# Designing a nanobody against a nicotinamidase-related amidase

The target is a nicotinamidase-related amidase from Prolixibacteraceae.

Target sequence: MKEALIVIDVQEGFFVDPDDSVYNETSLINNINQLIDWFRKHDKPIIFVRHIDEDLVKGTKLWEVYSKIHSEPTDFYIDKHTPDAFFKTKLSNILTSNNINSIVIAGLQTEYCIDTTCKSAFGKGIPTTLISDGHSTYDNSFMKADKIIEYHNKIIKRWFAQLITTNQMITNSR

Starting nanobody (numbered sequentially, like the target): DVQLQESGGGLVQAGGSLRLSCAASGSLDSMLLVGWWRQAPGKEREFVARILSVGTIKLADSVKGRFTISIDSAENTLALQMNRLKPEDTAVYYCFAVNDNKYWGQGTQVTVSS

Every structure and outcome here is a computed prediction, and none rests on a binding measurement.

Mutant 1. Lys102Leu edits a CDR3 residue of the nanobody that only grazes the target's Phe15, Asp17 and Pro18. It is predicted to strengthen binding. Leu102 packs against Pro18, whose ring probably suits a nonpolar partner. Elsewhere, the nanobody's Leu33 reaches target Asp17 and its Trp37 and Phe47 reach Asp19, while its Arg50 loses a salt bridge to Asp55 and its Trp104 leaves Pro18. The edit is carried forward.

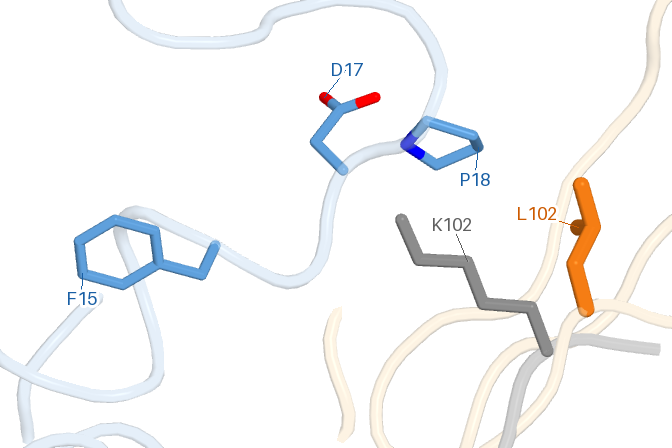
Lys102Leu beside target Phe15, Asp17 and Pro18, with the old side chain gray, the new one orange and target residues blue. Dashes in these pictures mark polar contacts in a single prediction; the text goes by what most predictions agree on, which may be fewer bonds.

Mutant 2. In CDR2, Leu52Tyr replaces a side chain resting on the target's Asp55 and Leu62. Predicted binding is much weaker than for the best design so far, and the edit is dropped. The nanobody cannot be placed reliably, so the new contacts are unknown. A rigid aromatic ring may fit poorly in the space leucine fills.

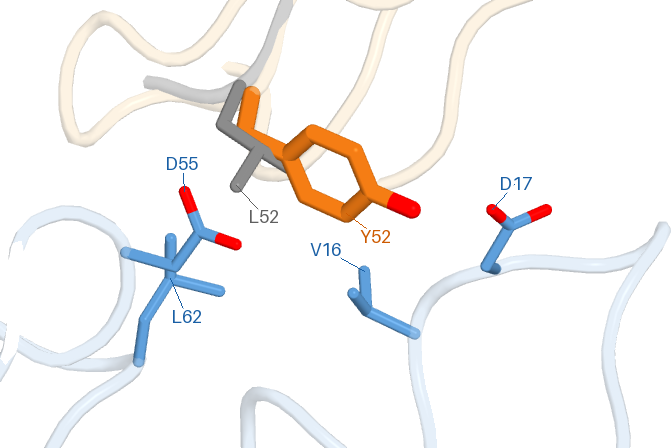
Leu52Tyr, overlaid on the earlier pose, with target Val16, Asp17, Asp55 and Leu62.

Mutant 3. Val98 of CDR3 touches the target's Val16 and Pro18. Val98Tyr is predicted to weaken binding greatly and is discarded. The tyrosine keeps Val16 and hydrogen-bonds to target Glu12, but loses Pro18. The nanobody's Leu33, Phe47 and Leu102 lose contacts too, although Leu32 and Trp104 gain some, and its Asp100 comes near the like-charged Glu12. One hydrogen bond apparently cannot pay for the disturbed packing and the repulsion.

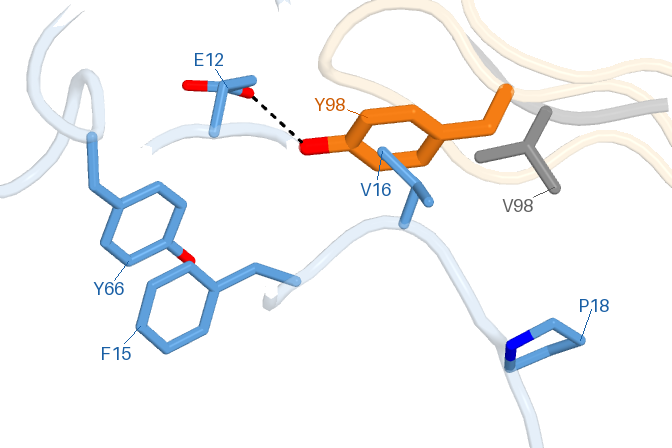
Val98Tyr with target Glu12, Phe15, Val16, Pro18 and Tyr66.

Mutant 4. Leu102Met alters the leucine now lying against target Pro18. Predicted binding is essentially unchanged, so leucine stays. Methionine also packs on Pro18, and the nanobody's Trp104 returns there, while its Leu33, Trp37 and Phe47 give up their recently gained contacts. A flexible nonpolar chain seems able to do leucine's job.

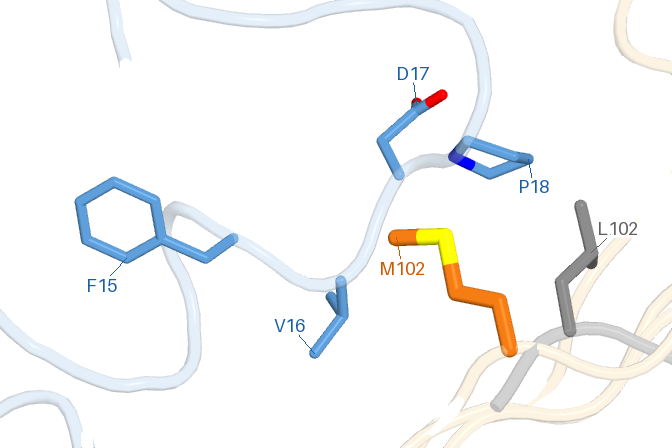
Leu102Met with target Phe15, Val16, Asp17 and Pro18.

Mutant 5. Val54Ser edits a CDR2 residue nestled among the target's Asp55, Val57, Thr60 and Leu62. The prediction is a large weakening of binding, so valine remains. No dependable model of the complex emerges. Serine is smaller and polar, and probably cannot replace valine's methyl groups against this partly hydrophobic patch.

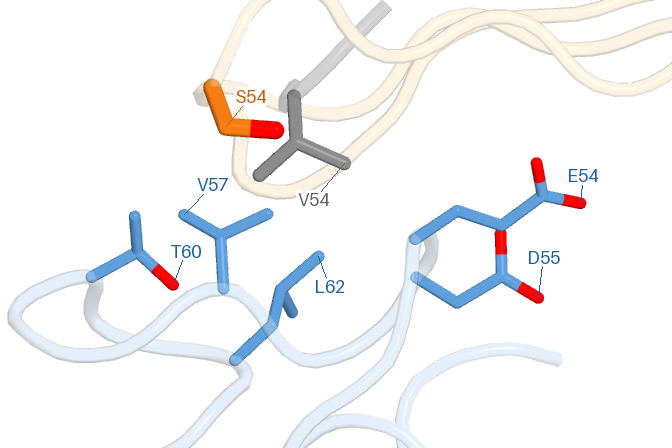
Val54Ser with target Glu54, Asp55, Val57, Thr60 and Leu62.

Mutant 6. Phe96Tyr adds a hydroxyl to a CDR3 ring that packs against target Pro18. This is predicted to strengthen binding. Tyr96 keeps that packing and gains a hydrogen bond to target Asp19. The benefit likely comes from offering the carboxylate a donor without giving up an existing contact. The best design so far now carries Phe96Tyr/Lys102Leu.

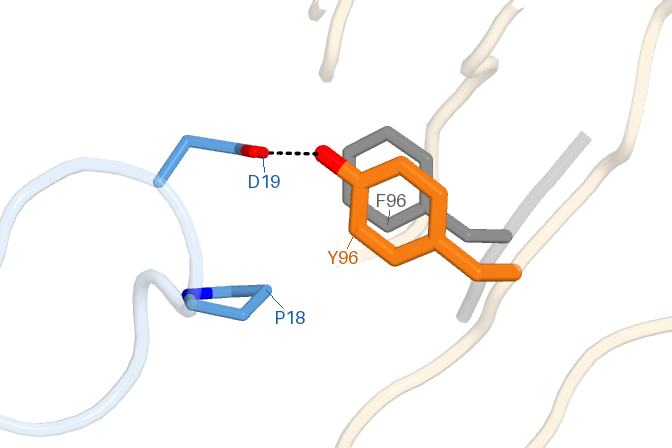
Phe96Tyr with target Pro18 and Asp19.

Mutant 7. Leu52Gly removes the CDR2 side chain that meets the target's Asp55 and Leu62. It is predicted to weaken binding sharply and is not kept. The binding arrangement becomes uncertain. Glycine offers no side-chain packing and loosens the backbone. Taken with the tyrosine result, this suggests that the site needs filling, by something close to leucine in size.

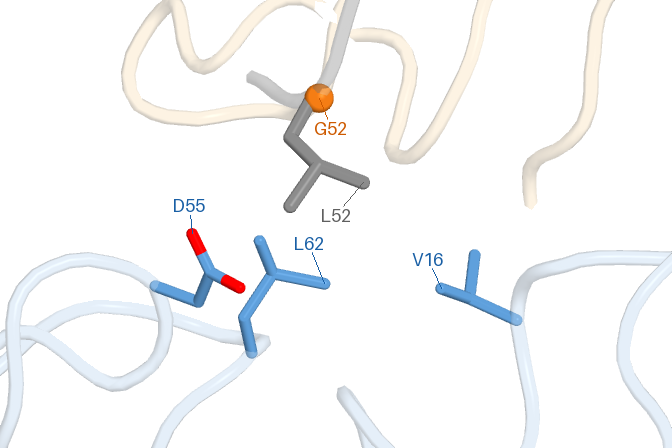
Leu52Gly, overlaid on the earlier pose, with target Val16, Asp55 and Leu62.

Mutant 8. Leu102Ile swaps the leucine on target Pro18 for its isomer. Binding is predicted to weaken greatly, and leucine is retained. Ile102 still touches Pro18, but the nanobody's Trp37 loses its packing on Pro18 and Asp19 and its hydrogen bond to Asp19. Renewed contacts of Arg50 with target Asp55 and of Trp104 with Pro18 do not compensate. Unlike leucine and methionine, isoleucine branches next to the backbone, which may shift how the nanobody sits.

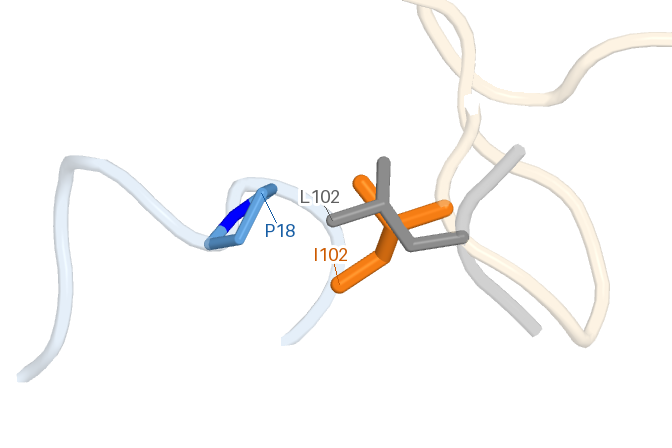
Leu102Ile with target Pro18.

Mutant 9. Lys58Asn changes a CDR2 residue that just brushes the target's Asp20. Predicted binding falls steeply, so lysine stays. There is no trustworthy placement to inspect, and so slight a contact does not explain the result. The positive charge may help at a distance, since target Asp17, Asp19 and Asp20 form an acidic stretch.

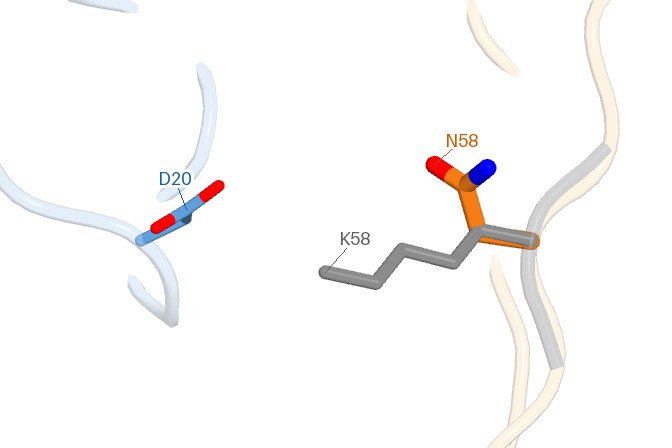
Lys58Asn, overlaid on the earlier pose, with target Asp20.

Mutant 10. In CDR1, Leu33 lies against the target's Val16 and Asp17. Leu33Phe is predicted to weaken binding severely and is set aside. The model settles on no clear orientation. Both residues are hydrophobic, so the broader, stiffer ring is the likely difficulty.

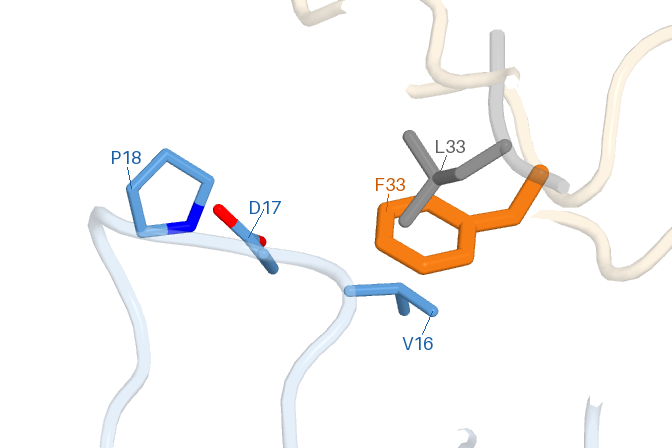
Leu33Phe with target Val16, Asp17 and Pro18.

Mutant 11. Leu32Glu puts an acid in place of a CDR1 leucine touching the target's Val16, Lys61 and Leu62. Much weaker binding is predicted, and the edit is dropped. The new contacts cannot be read with confidence. Although glutamate could in principle pair with Lys61, it probably fits badly against two nonpolar side chains.

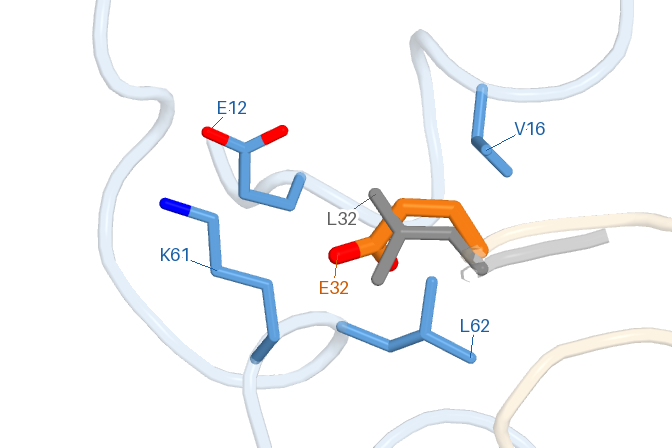
Leu32Glu, overlaid on the earlier pose, with target Glu12, Val16, Lys61 and Leu62.

Mutant 12. Leu32Ser tries a small, neutral residue at the same contact with target Val16, Lys61 and Leu62. It too is predicted to weaken binding greatly, so Leu32 remains. Again the complex is poorly defined. Serine carries no charge, which points to the loss of leucine's packing as a cause shared with glutamate.

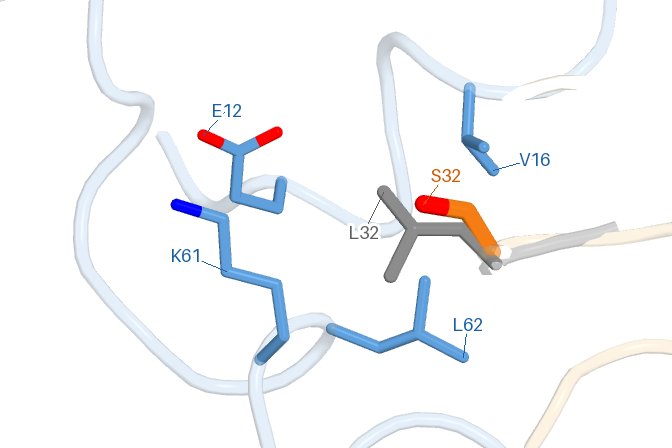
Leu32Ser, overlaid on the earlier pose, with target Glu12, Val16, Lys61 and Leu62.

Mutant 13. Arg50Tyr edits a CDR2 arginine that, in the best design so far, forms a salt bridge with target Asp17. The predicted effect is a large weakening of binding, and arginine stays. No convincing docked arrangement appears. Tyrosine can donate a hydrogen bond, but it lacks the positive charge that this acidic surface seems to favor.

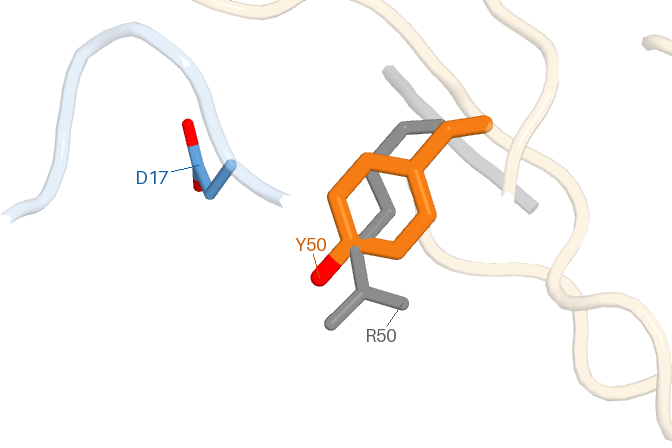
Arg50Tyr with target Asp17.

Mutant 14. Leu32Ile keeps the size and nonpolar character of the residue facing target Val16, Lys61 and Leu62. Predicted binding is far weaker, and the edit is discarded. Without a reliable structure the cause is open, but hydrophobicity alone appears insufficient. All three replacements may lack the particular shape with which leucine spans these residues.

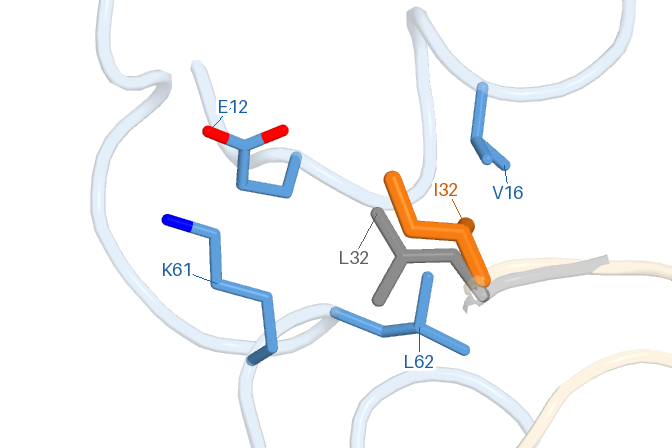
Leu32Ile, overlaid on the earlier pose, with target Glu12, Val16, Lys61 and Leu62.

Mutant 15. Tyr96Trp enlarges the CDR3 ring that packs on target Pro18 and hydrogen-bonds to Asp19. It is predicted to weaken binding drastically, so tyrosine is kept. The nanobody's position is left unresolved. Losing the hydroxyl seems only a partial explanation, because phenylalanine lacked it yet gave a defined complex. The double ring may be too wide.

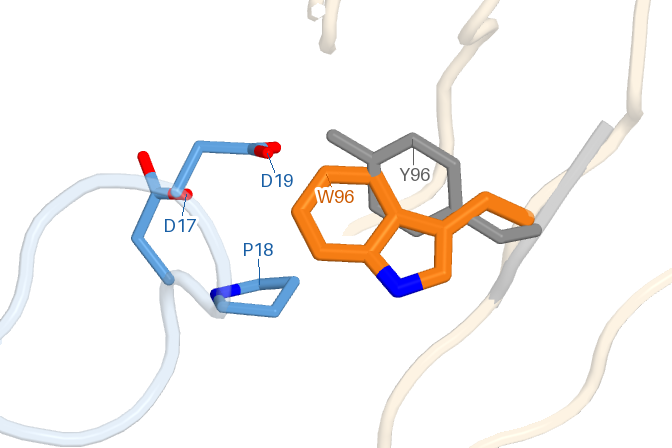
Tyr96Trp, overlaid on the earlier pose, with target Asp17, Pro18 and Asp19.

Mutant 16. Arg50Met replaces the salt-bridge partner of target Asp17 with a long, neutral chain. Binding is predicted to weaken greatly, and the edit is not adopted. No credible complex is found. Methionine resembles arginine's flexible stem, so this result and the tyrosine one both suggest that the charged tip matters.

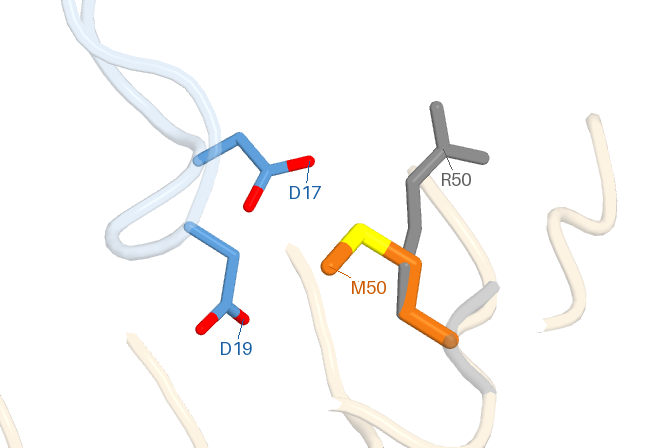
Arg50Met, overlaid on the earlier pose, with target Asp17 and Asp19.

The best design overall is mutant 6, Phe96Tyr/Lys102Leu. It is predicted to bind much more strongly than the starting nanobody, though confidence in its modelled interface is only moderate.

Final sequence: DVQLQESGGGLVQAGGSLRLSCAASGSLDSMLLVGWWRQAPGKEREFVARILSVGTIKLADSVKGRFTISIDSAENTLALQMNRLKPEDTAVYYCYAVNDNLYWGQGTQVTVSS

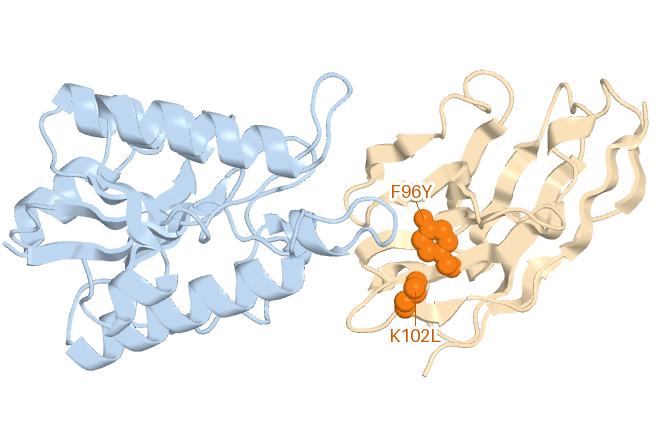
The final complex, with the target pale blue, the nanobody pale orange and the side chains that differ from the start as orange spheres.

The predictions favor close nonpolar packing on two parts of this target. At the Val16 and Pro18 loop, the nanobody does best with Leu33, a compact Val98, and leucine or methionine at 102. Around target Leu62, the favored nanobody residues are Leu52, Val54 and Leu32, which also reaches Val16.

The target's acids appear to want hydrogen-bond donors and positive charge. Nanobody Tyr96 and framework Trp37 each pack on Pro18 while hydrogen-bonding to Asp19, and Arg50 pairs with Asp17. Lys58 is favored near Asp20, for less certain reasons. Nanobody Thr56 hydrogen-bonds to Asp55 and Phe47 touches Asp19, but neither they nor Trp37 are tested by an edit.

On the nanobody, the predictions argue against aromatic rings at 33, 52 and 98, tryptophan at 96, small or polar replacements at 32, 52 and 54, and neutral residues at 50 and 58. Even isoleucine is disfavored at 32 and 102, so side-chain shape seems to count as much as chemical class.